Side-chain substitutions in a nanobody against a CARD domain-containing protein

The target was a CARD domain-containing protein from Candidatus Portnoybacteria.

Target sequence: MTKSIEDNLISQLGLDDLPQEKKIELIMKWGNLVQKDIIMRILRELPEKDKKELDELLAEKGENMEDIYKFLENKMPNLDDLVREEIEKFREEIKADAKQLGII

Starting nanobody, numbered sequentially along the chain: EVQLVESGGGVVQPGGSLRLSCAASGSTISGKNLAWYRQAPGKQRELVALIYSDGSTYSADSVKGRFTISRVNAKDTVYLQMNSLRPEDTALYYCYMWGTYGFLYSNYWGQGTLVTVSS

Predicted structure:
Amino acid sequence: MTKSIEDNLISQLGLDDLPQEKKIELIMKWGNLVQKDIIMRILRELPEKDKKELDELLAEKGENMEDIYKFLENKMPNLDDLVREEIEKFREEIKADAKQLGII
Amino acid sequence: EVQLVESGGGVVQPGGSLRLSCAASGSTISGKNLAWYRQAPGKQRELVALIYSDGSTYSADSVKGRFTISRVNAKDTVYLQMNSLRPEDTALYYCYMWGTYGFLYSNYWGQGTLVTVSS
Repeated sequence: MTKSIEDNLISQLGLDDLPQEKKIELIMKWGNLVQKDIIMRILRELPEKDKKELDELLAEKGENMEDIYKFLENKMPNLDDLVREEIEKFREEIKADAKQLGII
Repeated sequence: EVQLVESGGGVVQPGGSLRLSCAASGSTISGKNLAWYRQAPGKQRELVALIYSDGSTYSADSVKGRFTISRVNAKDTVYLQMNSLRPEDTALYYCYMWGTYGFLYSNYWGQGTLVTVSS
């Protein structure tokens, strides 16, 4: 199982020296932002048939993350590249959030 | 449906102790991270303590040495032992649980339990 995207971003931004409380604040905010934008892009790129299946999966059983991830891997061979691209687009927003929280 | 239910709040005198519980239903806590937050009237919500899925912990400086977070995965329950309580510890205390799988992020808040430290 790969490490979480949030843990990697803290290290990539050189923020490992932050107080633990500030790291958690960033992880909580990043988790919601990054996931939302990635899901929005996935919904844009999936065929309507697959998009409908995803909507049903999300609505029916709540958030079984492993099942949702495996569904997306099966439908989108480029998933990892898509995720990396979206994280890079949001690097400046993540820095802005850290500045607003008084961490930088 | 995943739910977090806090309990154990109440009114205590300064110097007293309380133990808060956070019980999860609809999900196990195994593999998840949990935290206690608190919010006093007119203040921002703040982190009090957290416990990672591997059992490692962190406490905010304002409560270090007085509050201890613990977990019992078999009971799907997280605890906050609060000792040497002060009036400034008066707040609504919330349980928060989160986990990740790849880019996916799940998180849940409890409804809160009130702690009042007053003579």

All structures and binding changes here were predicted by a computational model, and none was measured.

1. Aspartate in place of Gly102, in the nanobody's CDR3, gave a far poorer predicted binder than the starting design, which remained the template (the best design so far). The glycine had only grazed target Ile5 and Tyr69, and the variant could not be placed on the target with confidence. Glycine takes little room and allows unusual backbone angles, so a charged side chain may have crowded the site or distorted the loop.

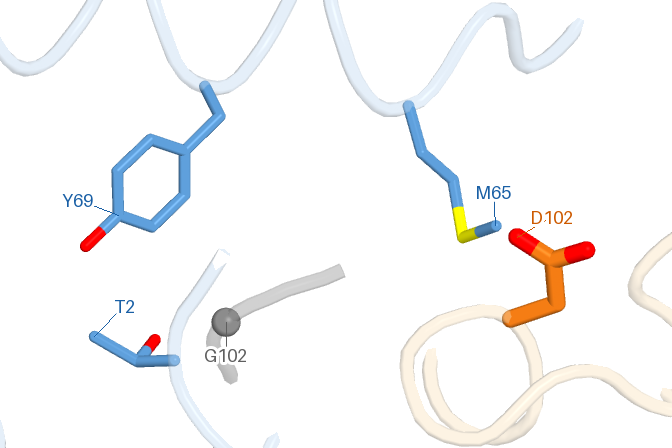
Aspartate in place of Gly102, overlaid on the template's pose, with the old residue in gray, the new one in orange and target Thr2, Met65 and Tyr69 in blue. Only one of the repeated predictions is pictured each time, with dashes for its possible hydrogen bonds; a bond that most other predictions lack is treated as absent in the text.

2. Glutamine in place of Ser106, in CDR3, had a positive predicted effect, and this variant became the template. Serine had rested against target Met65. Glutamine kept that contact, reached target Glu63 and formed a hydrogen bond to the backbone of target Gly62. Its longer reach and terminal amide probably outweighed the losses elsewhere, as binder Phe103 left target Leu79 and binder Leu104 left target Gln35.

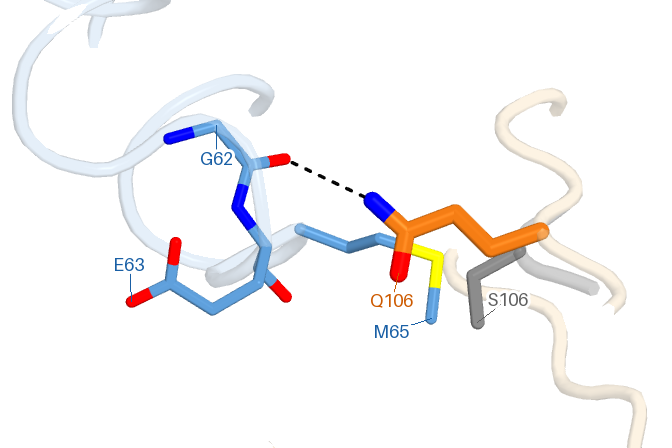
Glutamine in place of Ser106, with target Gly62, Glu63 and Met65.

3. With glutamate in place of Tyr101, in CDR3, the nanobody was far less likely to bind, by the model, and the template was kept. Like tyrosine, glutamate lay against target Met65, Glu66 and Tyr69, but it brought a negative charge close to that of Glu66. Binder contacts around target Ile24, Met28 and Asn32 also shifted. Charge repulsion and the loss of a broad aromatic face were the likely costs.

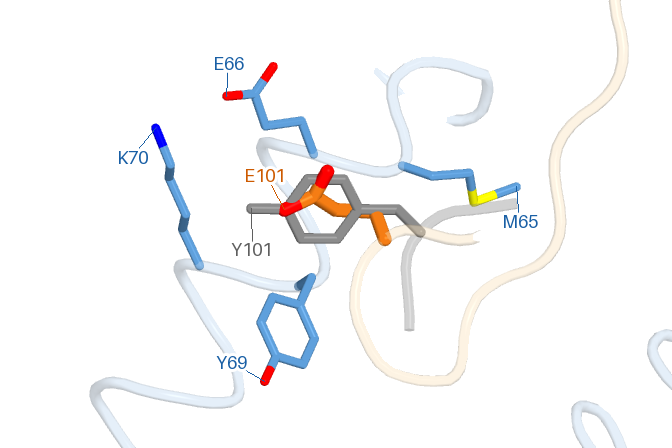
Glutamate in place of Tyr101, with target Met65, Glu66, Tyr69 and Lys70.

4. Proline in place of Leu104, in CDR3, had a strongly negative predicted effect and was not carried forward. Leucine had covered a hydrophobic patch formed by target Met65, Ile68 and Tyr69, whereas the variant had no reliable bound arrangement. Proline restricts the backbone and lacks leucine's reach, so it probably spoiled the fit between loop and patch.

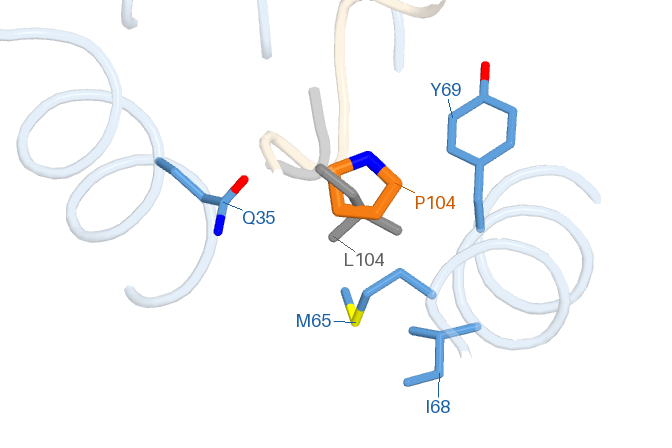
Proline in place of Leu104, with target Gln35, Met65, Ile68 and Tyr69.

5. Tyrosine in place of Phe103, in CDR3, made a much poorer predicted binder, leaving the template unchanged. Phenylalanine had nestled among target Ile38, Ile42, Tyr69, Leu72 and Val83, a largely nonpolar pocket between helices. With tyrosine, the model found no convincing complex. The added hydroxyl needs both space and a hydrogen-bond partner, and this pocket may have offered neither.

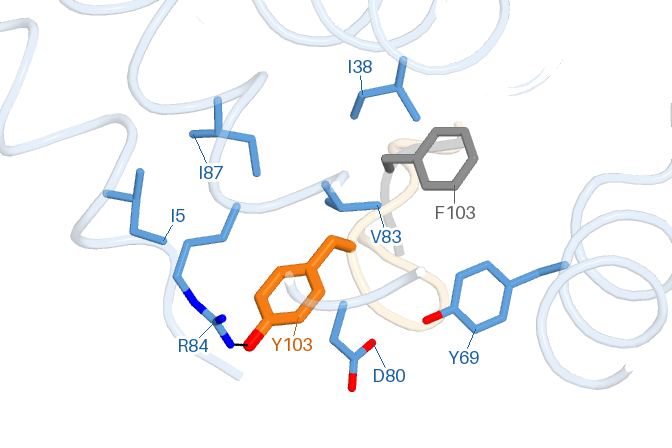
Tyrosine in place of Phe103, with target residues including Ile38, Tyr69, Asp80 and Val83.

6. Phenylalanine in place of Tyr105, in CDR3, made a better predicted binder and joined Gln106 in the template. Tyrosine had lain against target Gly31 and Asn32, with its backbone hydrogen-bonded to target Gln35. Phenylalanine preserved these interactions and also met target Ile27 and Met28. Elsewhere, binder Leu50 gained contact with target Gln20, while binder Asn107 lost a hydrogen bond to target Asn32. Without the hydroxyl, the ring presumably settled more easily onto the nonpolar part of this helix.

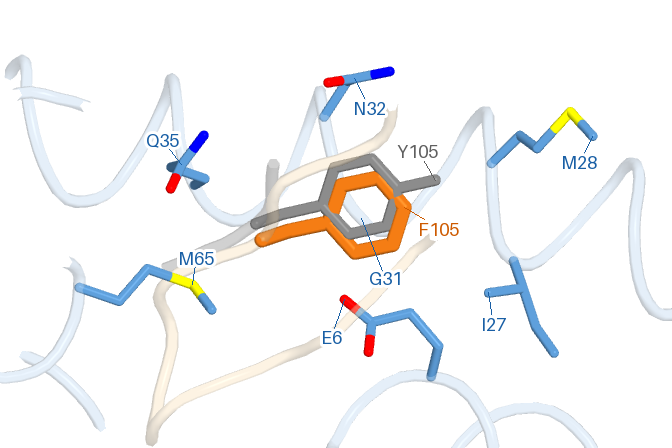
Phenylalanine in place of Tyr105, with target residues including Ile27, Met28, Gly31, Asn32 and Gln35.

7. Glutamate in place of Tyr101, now in the template carrying Phe105, had a large negative predicted effect and was dropped. The glutamate still touched target Glu66 and Tyr69, but it lost tyrosine's contact with target Met65 and again put like charges close together. Binder Phe105 also parted from target Ile27 and Asn32, and binder Gln106 lost its hydrogen bond to target Gly62. The same result in both backgrounds supported the idea that an acid was poorly suited to a site beside Glu66.

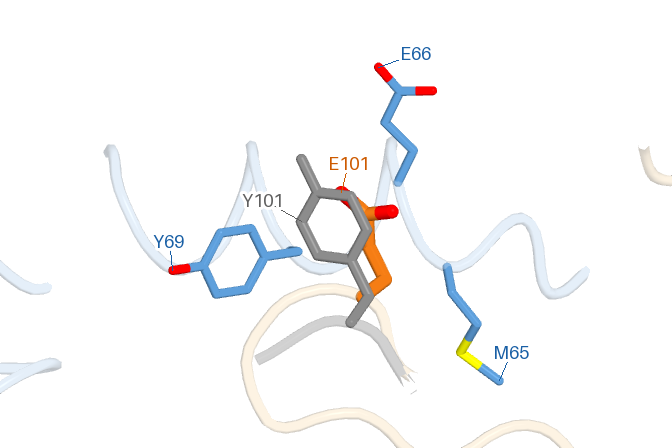
Glutamate in place of Tyr101, with target Met65, Glu66 and Tyr69.

8. Glutamine in place of Asn107, in CDR3, left predicted binding about the same, so the template kept asparagine. The old side chain had just brushed target Asn32, and the longer amide made only glancing contact with target Met28 and Asn32. Binder Thr100 came to rest on target Ser4, without evident benefit. A conservative substitution at such a lightly engaged position apparently had little to gain or lose.

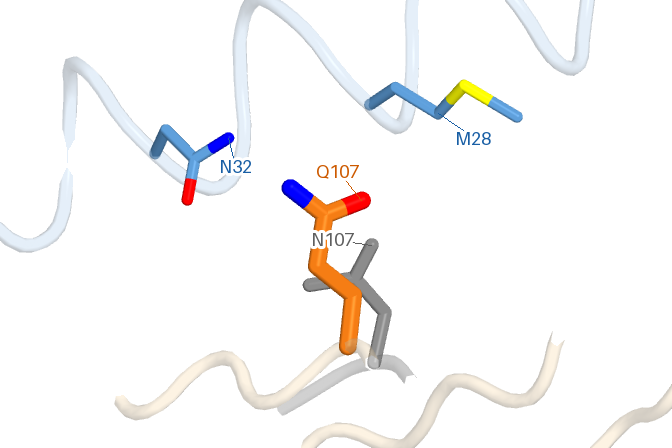
Glutamine in place of Asn107, with target Met28 and Asn32.

9. Alanine in place of Gly99, in CDR3, made the nanobody less likely to bind, by the model, and was not retained. Both residues only skimmed target Met65, so the differences lay elsewhere. Binder Thr100 gained contact with target Ile5, binder Gly102 formed a backbone-to-backbone hydrogen bond with that residue, and binder Phe103 met target Gln35. However, binder Leu47 lost its backbone hydrogen bond to target Glu21, and binder Leu50 and Tyr58 left target Gln20. The added methyl group may have shifted the loop at the expense of the other end of the interface.

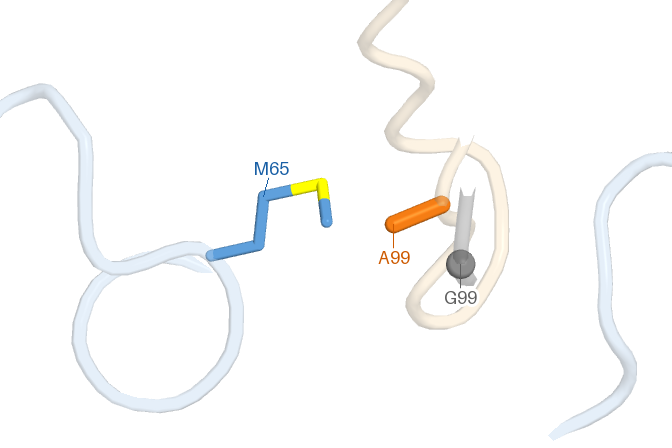
Alanine in place of Gly99, with target Met65.

10. For serine in place of Thr100, in CDR3, the predicted effect was strongly negative, and the template stood. Threonine had made only faint contact with target Ser4, Glu6 and Met65, yet the serine variant could not be positioned reliably. Those contacts did not explain so large a loss. One possibility is that threonine's branched side chain helped to hold the loop in shape.

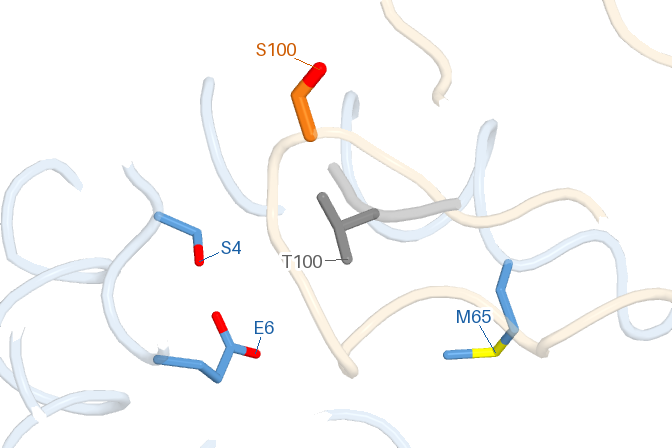
Serine in place of Thr100, with target Ser4, Glu6 and Met65.

11. Phenylalanine in place of Leu104 produced a far poorer predicted binder, so leucine stayed. The ring touched the same target residues as leucine had: Met65, Ile68 and Tyr69. Binder Leu47 gained contact with target Ile24, but binder Gln106 lost both its hydrogen bond to target Gly62 and its contact with target Glu63. The bulkier ring may have displaced the neighbouring stretch of loop. Taken with the proline variant, this suggested that the patch needed leucine's shape as well as its nonpolar character.

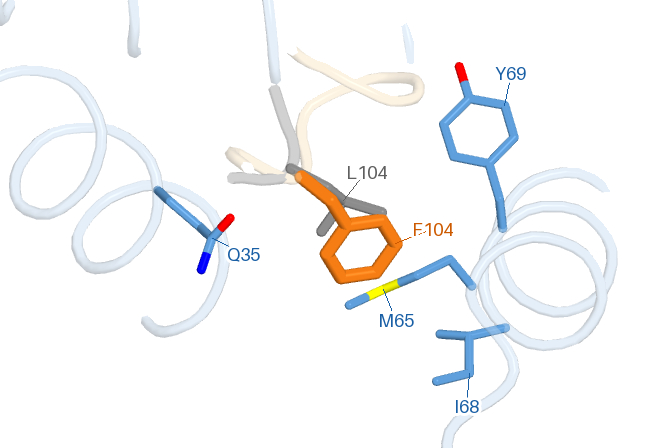
Phenylalanine in place of Leu104, with target Gln35, Met65, Ile68 and Tyr69.

12. With isoleucine in place of Phe103, binding was much less likely, by the model, and the variant was set aside. In this template the ring sat among target Ile38, Ile39, Ile42, Tyr69, Leu72 and Val83, while isoleucine yielded no trustworthy complex. Although hydrophobic, isoleucine is shorter and branches next to the backbone, so it probably could not fill the pocket as the flat ring had.

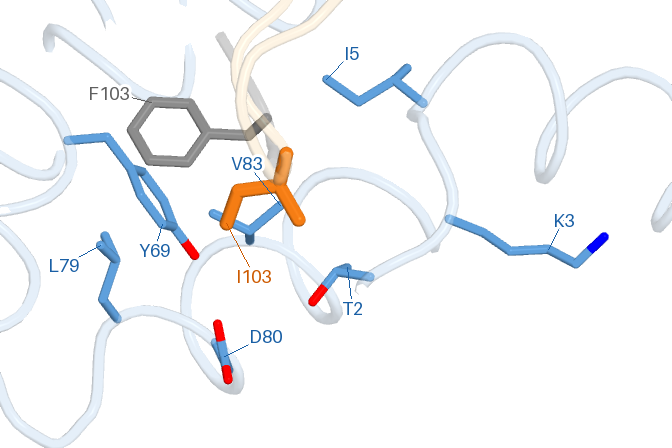
Isoleucine in place of Phe103, with target residues including Ile5, Tyr69, Leu79 and Val83.

13. Glutamate in place of Phe103 had a sharply negative predicted effect, and the template did not change. The model could not settle on a binding mode, so nothing dependable replaced the ring's contacts in the pocket. Burying a carboxylate among nonpolar side chains strips away its water without supplying a countercharge, which probably added to the cost of losing the ring.

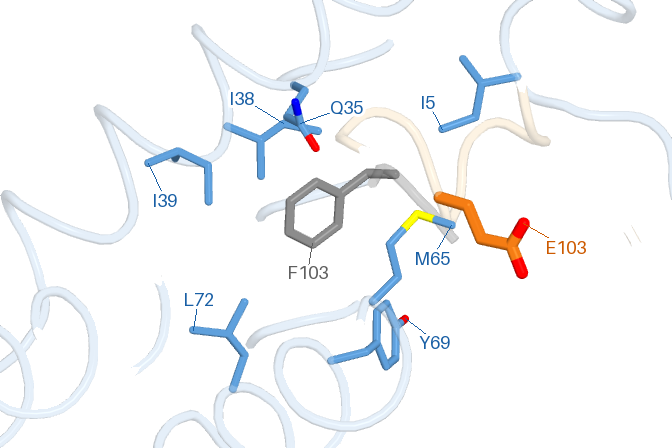
Glutamate in place of Phe103, overlaid on the template's pose, with target residues including Ile38, Ile39, Tyr69 and Leu72.

14. Arginine in place of Tyr96, at the base of CDR3, gave a much poorer predicted binder and was discarded. Tyrosine had leaned on target Met28, and the variant's placement on the target was uncertain. Aromatic rings pair well with methionine's sulfur-containing side chain, and a flexible, charged arginine may have been a poor substitute on this surface. It could also have disturbed the footing of the loop.

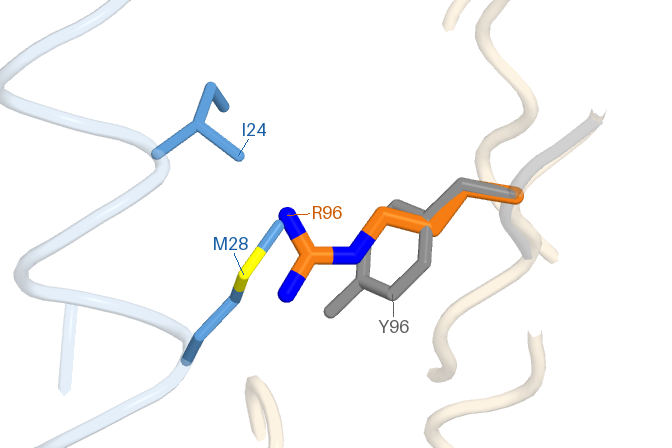
Arginine in place of Tyr96, overlaid on the template's pose, with target Ile24 and Met28.

15. Threonine in place of Phe103 left the nanobody far less likely to bind, by the model, and phenylalanine was retained. Where the ring had reached target Ile42, Leu72 and their neighbours, threonine gave no well-defined complex. Being small and partly polar, it would be expected to leave much of the pocket empty while bringing a hydroxyl toward nonpolar surroundings.

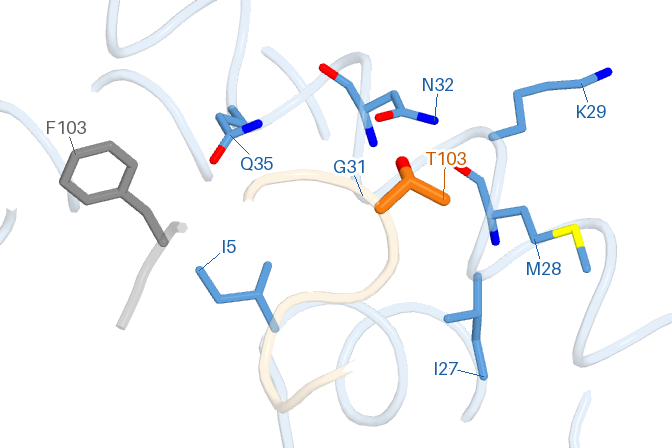
Threonine in place of Phe103, overlaid on the template's pose, with target residues including Ile27, Met28, Gly31, Asn32 and Gln35.

16. For valine in place of Phe103, the predicted effect was large and negative, and the template stayed as it was. The ring's contacts in the pocket again gave way to an uncertain complex. Valine resembles threonine in shape but has no hydroxyl, so polarity alone could not account for the losses here. All the variants at this position were consistent with a pocket that needed phenylalanine's size, flatness and nonpolar tip together.

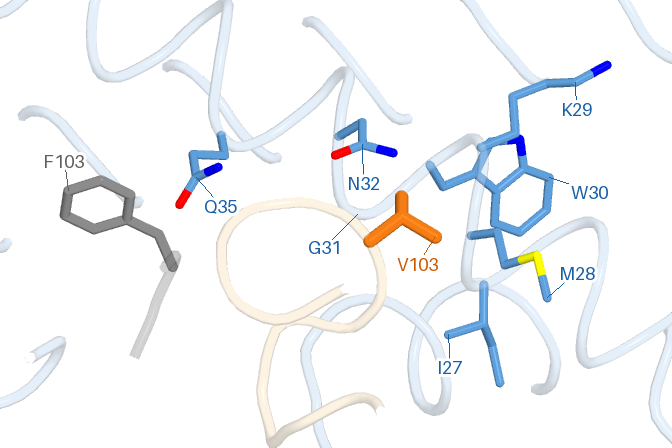
Valine in place of Phe103, overlaid on the template's pose, with target residues including Ile27, Met28, Trp30, Gly31 and Gln35.

17. Valine in place of Leu34, in CDR1, gave a better predicted binder, which became the template. Neither side chain made lasting contact with the target. Elsewhere, binder Leu47 gained contact with target Ile24, and binder Thr100 with target Ser4. The benefit was therefore probably indirect, perhaps from a change in the nanobody's internal packing that adjusted its binding face. Each of those contacts had also appeared in a variant that did not improve, so they were at most a partial explanation.

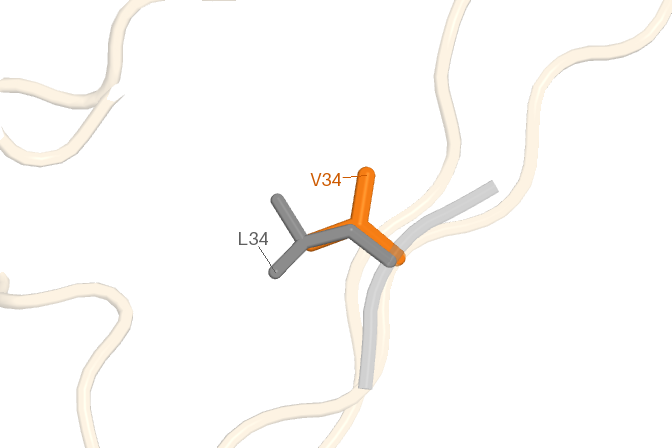
Valine in place of Leu34, with no target residue near enough to be drawn.

The best design overall carried valine in place of Leu34, phenylalanine in place of Tyr105 and glutamine in place of Ser106. It was a far better predicted binder than the starting nanobody, and its interface was modelled with confidence.

Final sequence: EVQLVESGGGVVQPGGSLRLSCAASGSTISGKNVAWYRQAPGKQRELVALIYSDGSTYSADSVKGRFTISRVNAKDTVYLQMNSLRPEDTALYYCYMWGTYGFLFQNYWGQGTLVTVSS

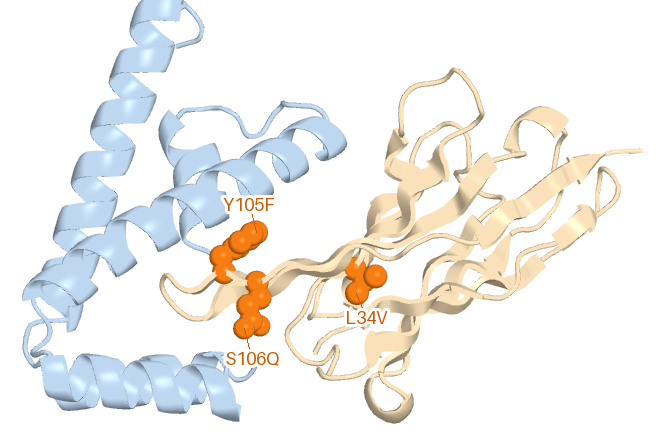
The whole final complex, with the target in pale blue, the nanobody in pale orange and its Val34, Phe105 and Gln106 side chains as orange spheres.

Against this target, the predictions favored a CDR3 that laid closely fitted hydrophobic side chains onto the helices. Binder position 103 called for phenylalanine, in the pocket of target Ile38, Ile42, Tyr69, Leu72 and Val83. Leucine was preferred at binder position 104, against target Met65, Ile68 and Tyr69, and tyrosine at 101, beside target Glu66. At binder position 105, a ring without a hydroxyl suited the surface around target Ile27 and Gly31, while the backbone bonded to target Gln35. At 106, the model favored a polar side chain long enough to reach the backbone of target Gly62.

The rest of the modelled interface rested mainly on binder Tyr96, Trp98 and Trp109, whose rings covered target Ile24, Ile27 and Met28, and on binder Leu47, Leu50, Tyr52 and Tyr58 around target Gln20. Of these, only Tyr96 was varied. The predictions also favored keeping binder Gly99, Thr100 and Gly102, possibly for the shape of the loop, and using valine at position 34, away from the target.

By the model, the substitutions to avoid in the binder were acids at positions 101 to 103, arginine at 96, proline or a bulkier ring at 104, and any smaller or more polar replacement for Phe103.